# Substitutions in a minibinder designed against an RsbRD N-terminal domain

The target, an RsbT co-antagonist protein RsbRD N-terminal domain-containing protein from Desulfovibrionaceae, has the sequence: MRHELKAIFSEHKQQITDEWVAAIFGTYDIDTVGFLRTQDNAFLNPVGNKTKKATVALIDALLDDELDSDTVTPAVNEIIQVRAVQQFEADQAMSVLFVLKSIIRKHIVPKLSKSEEFADLLELESKIDSLALVGFRIYAECRDKIQRMRVDEFKRKHFQLLKRAERILEKPVGEPES

The starting 70-residue minibinder has the sequence: MSKFLFKLSKELKESAIKNFGSYVSSDDIDKMADEQVEKREDSGLPKSELKSIIKLILAYYIYQAYLASN

The predicted pose of the binder on its target:
């Protein structure tokens, strides 16, 4: 990222971060949003606290020349994992990673005038696309694990019923062996 | 209030851990949240708001339990 784009981004960094957090919280129902936004205690509101920390970490990572997988993956996981458990559809779960592009454009594009600055913005948006791919992998892995647990539970609950039905269908009632 | 919320958070974490290794559906979480709301008549929060907060916290800890189950 060029020094000039970094300077413009840094000037708006707090606004972009705050709007992104608000967008993530806004995907929850109205009764939850107030709690997520206002309860600062990490023990009482781990989802809200970890989400705020993750957005700061991801915004800072986007300013670096290269995305560091060891930094990015845990931060994306903090945003996506609860959504996977709460059965958000894949597009709904990951939409907040793409909405960041709209937030950045809103604050940054009016400050740009040079073609090189727009090229750097396109590079930044490509980094955001990479975050969305990480988010998709995390979502898919979480859903796969949950579905395996559902299938295993179904098999355990119904195994004896299936074996009982199998015996009934194979053995005539009251018929002696020849 | 803060004593209430600390006690609530501990009990929700313990409740999620008791379901360790078991599949917990969204309907199960809803029932668990209703039970927790009924135990807490002096929260100072509307029941619907308290229920939503409880569901959020339970989902978080249930996911942590799923990670630990592997």
């Amino acid at each position: 990222m060029r020094h000039e784009l970094k300077a413009i981004f840094s000037e708006h960094k707090q606004q972009i971060t705050d709007e992104w957090v608000a967008a993530i919280f806004g995907t929850y129902d109205i009764d939850t949003v107030g709690f997520l936004r206002t309860q600062d205690n990490a023990f009482l509101n781990p989802v809200g606290n970890k989400t705020k920390k993750a957005t700061v970490a991801l915004i800072d990572a986007l300013l670096d020349d290269e995305l560091d997988s060891d930094t990015v993956t845990p931060a994306v996981n903090e945003i996506i994992q609860v959504r996977a458990v709460q059965q958000f559809e894949a597009d709904q779960a990951m939409s907040v990673l793409f909405v960041l592009k709209s937030i950045i454009r809103k604050h940054i594009v009016p400050k740009l005038s040079k073609s090189e600055e727009f090229a750097d913005l396109l590079e930044l948006e490509s980094k955001i696309d990479s975050l969305a791919l990480v988010g998709f992998r995390i979502y898919a892995e979480c859903r796969d694990k949950i579905q395996r647990m559902r299938v295993d539970e179904f098999k355990r609950k119904h195994f004896q019923l299936l074996k009982r039905a199998e015996r009934i269908l194979e053995k005539p009632v009251g018929e002696p062996e020849s | 209030m803060s004593k209430f919320l600390f006690k609530l958070s501990k009990e929700l974490k313990e409740s999620a851990i008791k379901n360790f290794g078991s599949y917990v559906s969204s309907d199960d979480i809803d029932k668990m949240a209703d039970e927790q709301v009924e135990k807490r008549e002096d929260s100072g929060l509307p029941k619907s708001e308290l229920k939503s907060i409880i569901k959020l916290i339970l989902a978080y800890y249930i996911y942590q339990a799923y990670l630990a189950s592997n």

The site is mostly helical and draws on three stretches of the target: Asp29 to Lys50, Asn77 to Gln87, and Arg143 to Glu153. It mixes nonpolar side chains with polar and charged ones. All structures and outcomes here come from computation, and no affinity has been measured.

## 1. Ser52Asp

Ser52Asp, in binder helix 3, is computed to be unfavorable relative to the starting design. Neither sequence can be placed reliably on the target, so contacts cannot explain the difference. Ser52 stays.

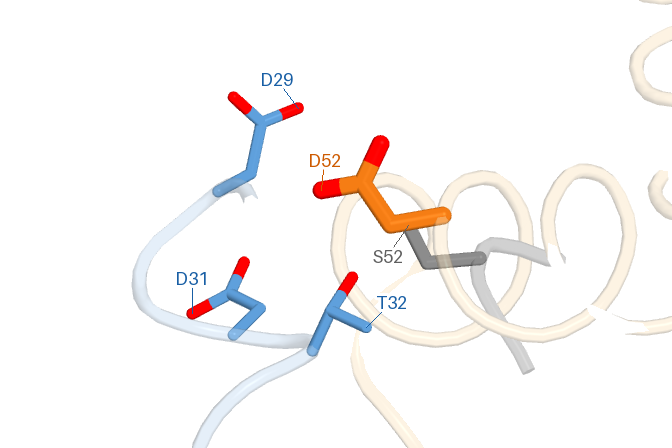
Ser52Asp is shown with target Asp29, Asp31 and Thr32, with the old side chain gray, the new one orange and target residues blue. Here and below, any dashes link polar atoms that lie close in one sampled model; the description keeps to bonds found in a majority of the models.

## 2. Tyr23Trp

With Tyr23Trp, computed binding goes up sharply. The starting design has no dependable placement, whereas the variant settles with Trp23, in binder helix 1, against target Val85 and Ile146. The broad indole ring probably anchors the binder by covering these nonpolar side chains. This becomes the best design so far.

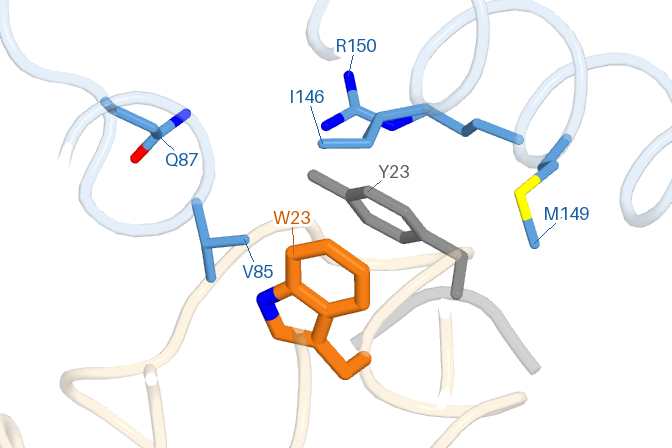
Tyr23Trp is shown with target Val85, Ile146, Met149 and Arg150.

## 3. Val24Gln

Val24Gln is computed to be strongly unfavorable. In binder helix 1, Val24 rests against target Met149 and Arg150. Glutamine keeps the backbone hydrogen bond to Arg150 but trades Met149 for Glu153, and binder Asp27 loses its salt bridges to target Arg143 and Arg150. The longer, polar side chain seems to fit poorly here, and valine is retained.

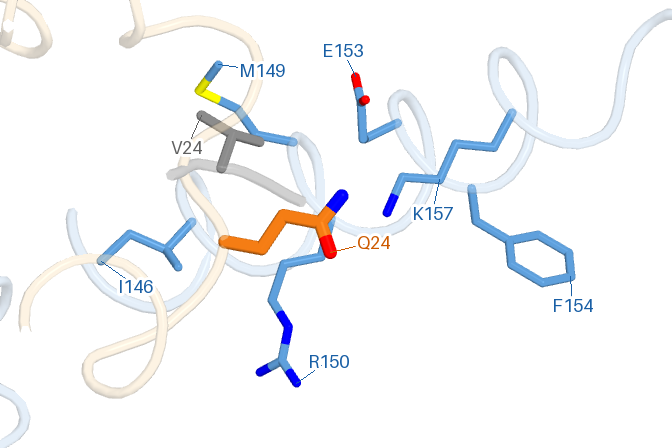
Val24Gln is shown with target Met149, Arg150 and Glu153.

## 4. Ser26Pro

Computed binding goes down steeply with Ser26Pro. Binder Ser26 only grazes target Arg150, while proline lies against target Gln87. Binder Trp23 gains contact with target Arg150 and Glu153, but binder Phe20 and Val24 both leave target Met149. Proline lacks a backbone NH and may distort the end of helix 1. It is not kept.

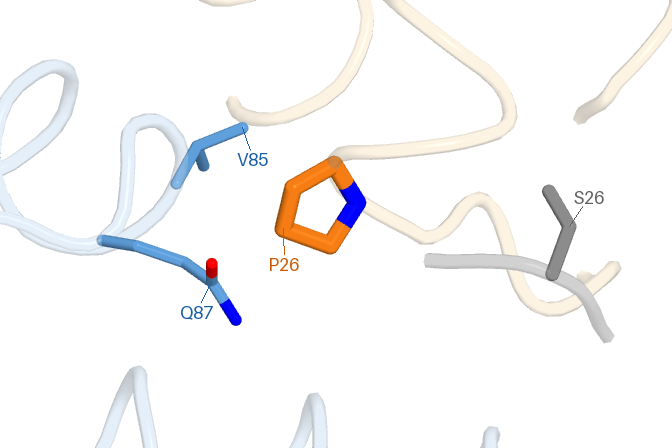
Ser26Pro is shown with target Val85 and Gln87, with the earlier binder superposed on the new pose.

## 5. Tyr66Ile

Tyr66Ile is computed to be favorable. Tyr66, in binder helix 3, contacts target Cys142, Lys145 and Ile146. Isoleucine gives up Cys142, keeps the others and adds a backbone hydrogen bond to Lys145, to which binder Ser69 now also hydrogen-bonds. The smaller side chain may let the helix seat better, outweighing the lost salt bridge between binder Asp27 and target Arg150. Ile66 is carried forward.

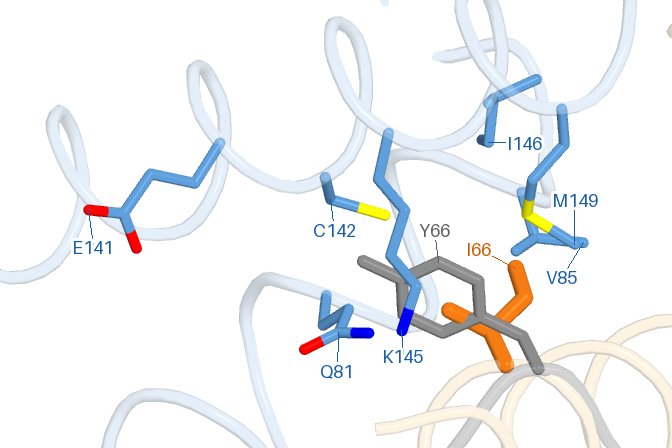
Tyr66Ile is shown with target Cys142, Lys145 and Ile146.

## 6. Ile62Leu/Tyr63Trp

Computed binding goes up with Ile62Leu/Tyr63Trp, both in binder helix 3. Leu62 touches target Val85, as isoleucine does. Tyr63 hydrogen-bonds to target Asn77 and Glu78 and lies against Gln81 and Val82; tryptophan instead spreads across Glu78, Gln81 and Val82 and hydrogen-bonds to Gln81. Binder Asp27 gains a backbone hydrogen bond to target Gln87, while binder Val24 loses its bond to Arg150.

The wider ring may suit this partly polar surface, but the gain cannot be assigned to either substitution alone. Both join the best design so far.

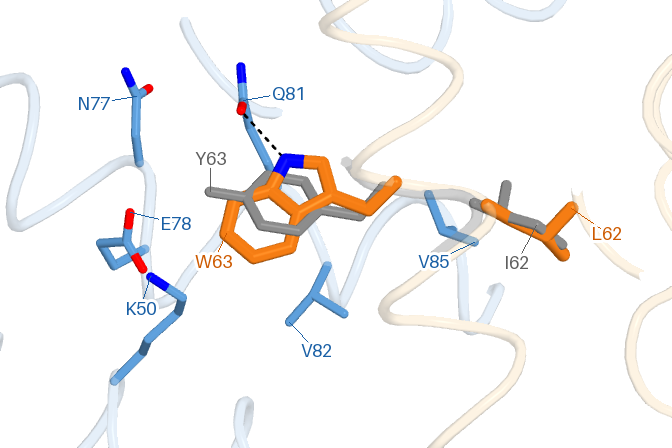
Ile62Leu/Tyr63Trp is shown with target Asn77, Glu78, Gln81, Val82 and Val85.

## 7. Phe20Ser

Phe20Ser is computed to be highly unfavorable. Phe20, in binder helix 1, lies against target Met149, and with serine the binder can no longer be positioned with confidence. The ring may matter for covering the methionine, for supporting the binder's fold, or both. Phe20 stays.

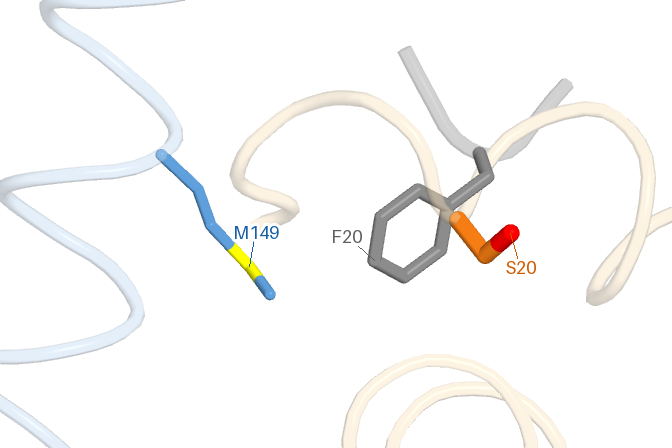
Phe20Ser is shown with target Met149, with the variant superposed on the earlier design's pose.

## 8. Ser26Pro

On the updated background, Ser26Pro makes computed binding go down markedly. Proline again replaces a glancing contact with target Arg150 by contact with Gln87. Neighboring binder Asp27 loses its backbone hydrogen bond to Gln87 and its salt bridge to target Arg143, consistent with a disturbed backbone where helix 1 ends. Serine is retained.

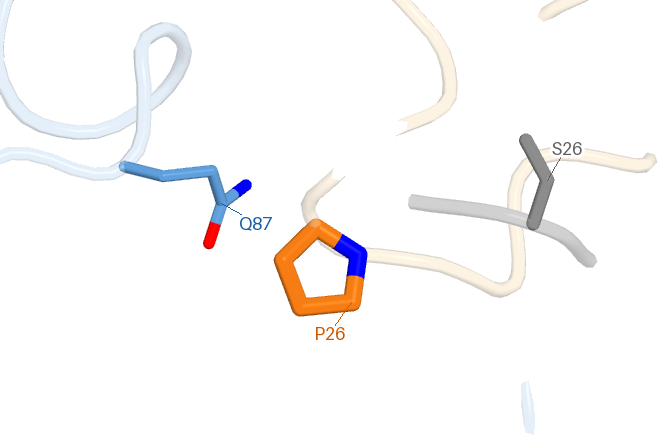
Ser26Pro is shown with target Gln87, with the earlier binder superposed on the new pose.

## 9. Trp23Tyr

The reversion Trp23Tyr is computed to be unfavorable. Tyrosine hydrogen-bonds to the backbone of target Val85 but loses the tryptophan's close fit against Val85 and Ile146. Binder Asn70 also loses its hydrogen bond to target Lys145. As variant 2 suggests, nonpolar coverage appears more valuable here than a hydroxyl group, and Trp23 remains.

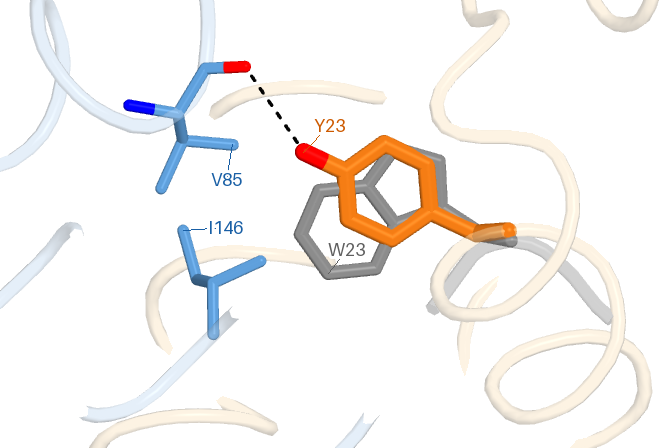
Trp23Tyr is shown with target Val85 and Ile146.

## 10. Val24Gln

Introduced into the best design so far, Val24Gln brings a large drop in computed binding. In place of valine's contacts with target Met149 and Arg150, glutamine only brushes Ile146 and Arg150. Binder Asp27 loses its salt bridge to target Arg143, and binder Glu49 comes close to the like-charged target Asp31. The poor local fit may shift the binder more widely. Valine stays.

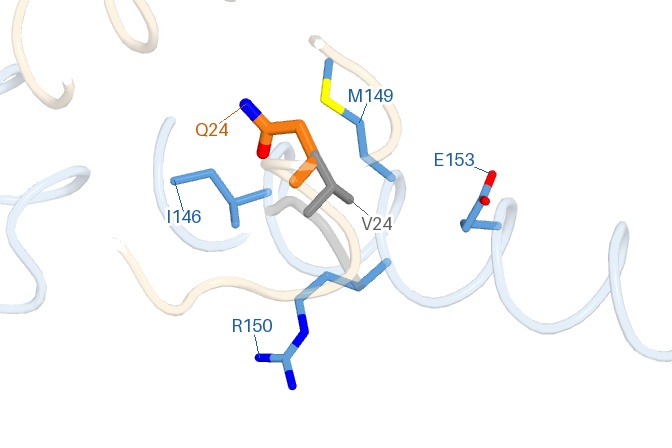
Val24Gln is shown with target Ile146, Met149 and Arg150.

## 11. Leu5Ile/Ile66Val

Leu5Ile/Ile66Val is computed to be very unfavorable. In binder helix 1, Ile5 keeps leucine's contact with target Leu44 and adds Phe35, while binder Ser9 leaves target Phe43. Val66 retains the interactions with target Lys145 and Met149 but no longer reaches Ile146. Either the shorter side chain at 66 or the altered branching at 5 could be responsible, and neither is adopted.

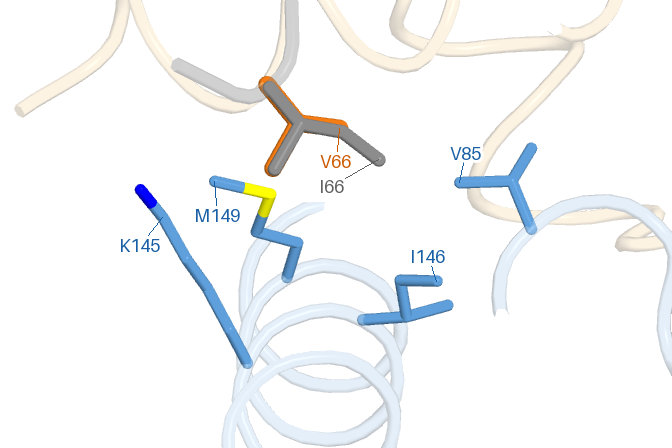
The Ile66Val substitution is shown with target Lys145, Ile146 and Met149.

## 12. Gly21Ser

Gly21Ser leaves computed binding essentially unchanged. Both residues, in binder helix 1, make only marginal contact with target Glu153, and hydrogen bonds elsewhere are both gained and lost. This peripheral position appears to have room for a small side chain, but glycine is kept.

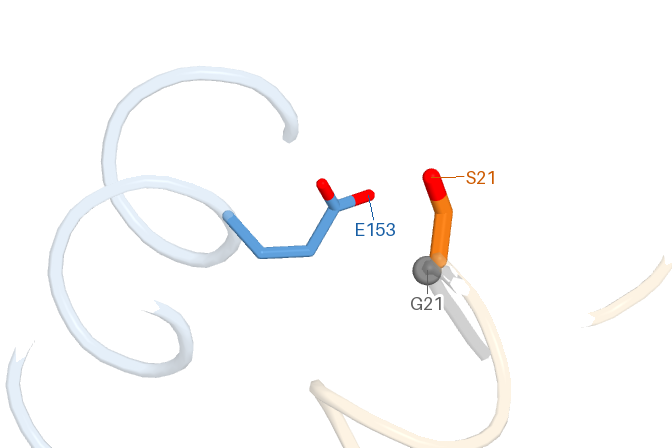
Gly21Ser is shown with target Glu153.

## 13. Ser52Thr

With Ser52Thr, computed binding goes down substantially. Binder Ser52 hydrogen-bonds to target Asp29 and sits against Asp31 and Thr32. Threonine keeps the latter contacts but loses the hydrogen bond, and binder Asn70 loses its bond to target Lys145.

The added methyl group may keep the hydroxyl from facing Asp29. A need for a small donor beside these acidic residues would also fit the result for aspartate in variant 1. Ser52 is retained.

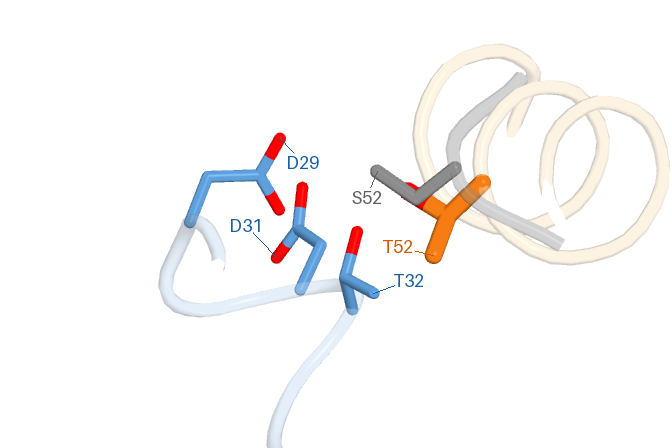
Ser52Thr is shown with target Asp29, Asp31 and Thr32.

## 14. Ile29Phe

Ile29Phe, in binder helix 2, is computed to be unfavorable. Isoleucine lightly touches target Val85 and Gln87, and phenylalanine only Gln87. The cost may be indirect, with the bulkier ring displacing its neighbors: binder Trp23 leaves target Ile146, and binder Asp27 loses its salt bridge to target Arg143. Isoleucine stays.

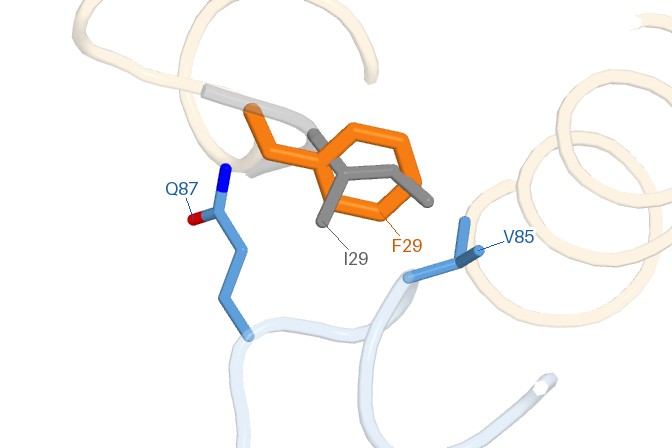
Ile29Phe is shown with target Val85 and Gln87.

## 15. Glu49Lys

Glu49Lys is computed to be about neutral. Glu49, in binder helix 3, skims target Asp31, and lysine makes fuller contact without forming a salt bridge. The charge reversal looks attractive beside an aspartate, but exposure to solvent may weaken its effect. It is not carried forward.

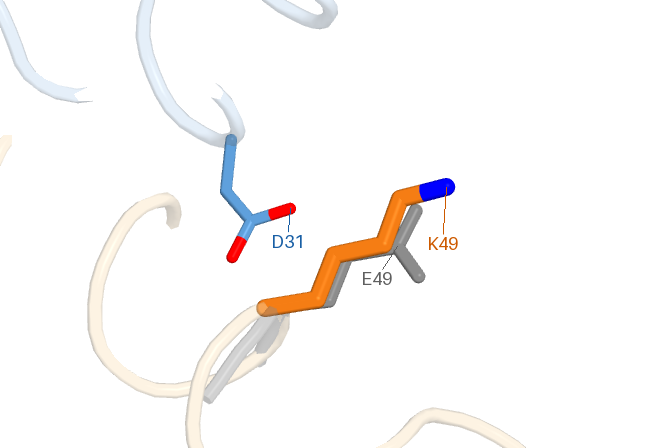
Glu49Lys is shown with target Asp31.

## 16. Phe6Ile/Glu49Lys

Computed binding holds roughly steady with Phe6Ile/Glu49Lys. Phe6, in binder helix 1, contacts target Phe43 and Leu44, whereas isoleucine keeps only Leu44. Binder Lys49 again lies against target Asp31. Since Glu49Lys alone changes little, the contact between Phe6 and Phe43 appears dispensable. Neither substitution is kept.

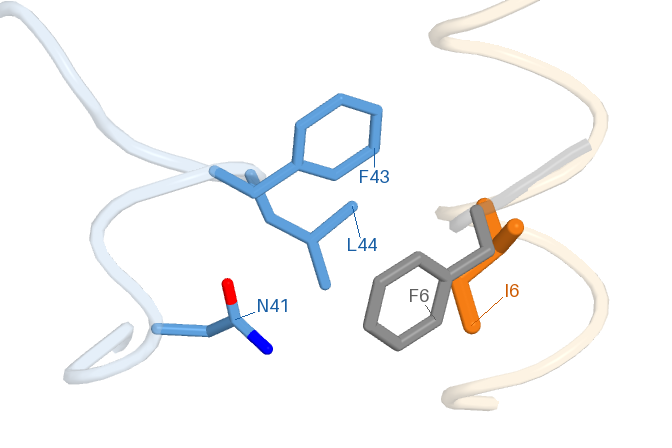
The Phe6Ile substitution is shown with target Phe43 and Leu44.

## 17. Tyr60Arg

Tyr60Arg is computed to be strongly unfavorable. Tyr60, in binder helix 3, covers target Pro46, Val47 and Lys50. Arginine gains a salt bridge to target Glu78 but loses Val47 and puts a positive charge beside Lys50. Binder Trp63 also leaves target Glu78 and Val82, and binder Leu56 leaves target Phe35. Repulsion and lost nonpolar contact probably outweigh the new ion pair, and tyrosine remains.

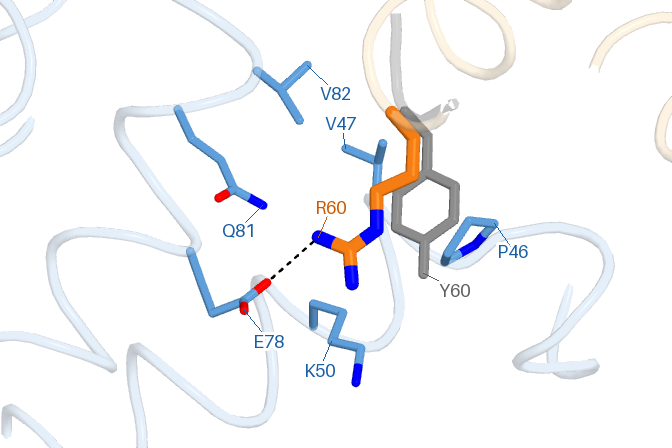
Tyr60Arg is shown with target Pro46, Val47, Lys50 and Glu78.

## 18. Val24Tyr

Computed binding goes down sharply with Val24Tyr. Tyrosine keeps valine's contact with target Met149 but loses Arg150. Binder Asp27 loses its bonds to target Gln87 and Arg143, and binder Ser52 its hydrogen bond to target Asp29. Together with the glutamine variants, this suggests that position 24 has little room for a larger side chain. Valine is retained.

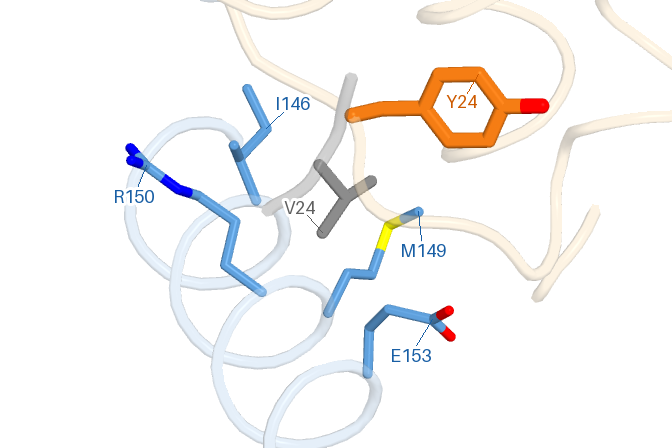
Val24Tyr is shown with target Met149 and Arg150.

## Final design

The best design overall is variant 6, which carries Tyr23Trp/Ile62Leu/Tyr63Trp/Tyr66Ile. Its computed binding is far above that of the starting design, and its interface is predicted with confidence.

Its sequence is: MSKFLFKLSKELKESAIKNFGSWVSSDDIDKMADEQVEKREDSGLPKSELKSIIKLILAYYLWQAILASN

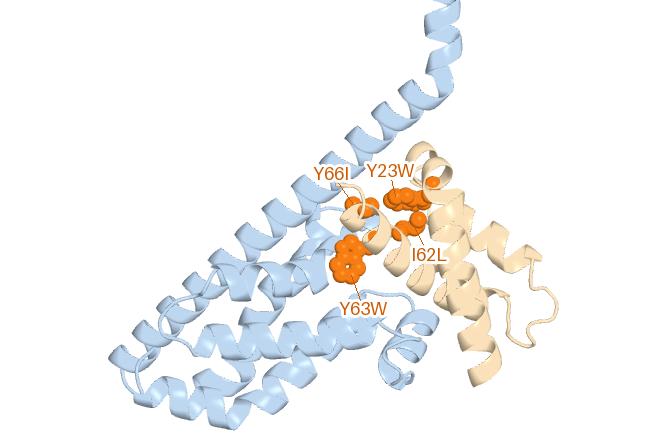
The final complex is shown with the target pale blue, the binder pale orange and side chains that differ from the start as orange spheres.

## What the predictions favor

The predictions favor nonpolar coverage of target Val85, Ile146 and Met149. The binder supplies it with tryptophan at 23, an aromatic ring at 20, a compact valine at 24 and isoleucine at 66. Along helix 3, tyrosine at 60 suits target Pro46, Val47 and Lys50, while Trp63, favorable together with Leu62, spans target Glu78, Gln81 and Val82. Binder Leu56, never varied, lies among target Thr32, Phe35, Leu36 and Val47.

The favored polar contacts are a serine at binder position 52, donating to target Asp29, and binder Asp27, engaging target Gln87 and Arg143. The Arg143 salt bridge disappears in several unfavorable variants, although Asp27 itself is never substituted.

The predictions argue against larger side chains at binder positions 24 and 29, serine at 20, proline at 26, threonine or aspartate at 52, and arginine at 60 beside target Lys50. Binder positions 6, 21 and 49 tolerate the substitutions tried, with no computed gain.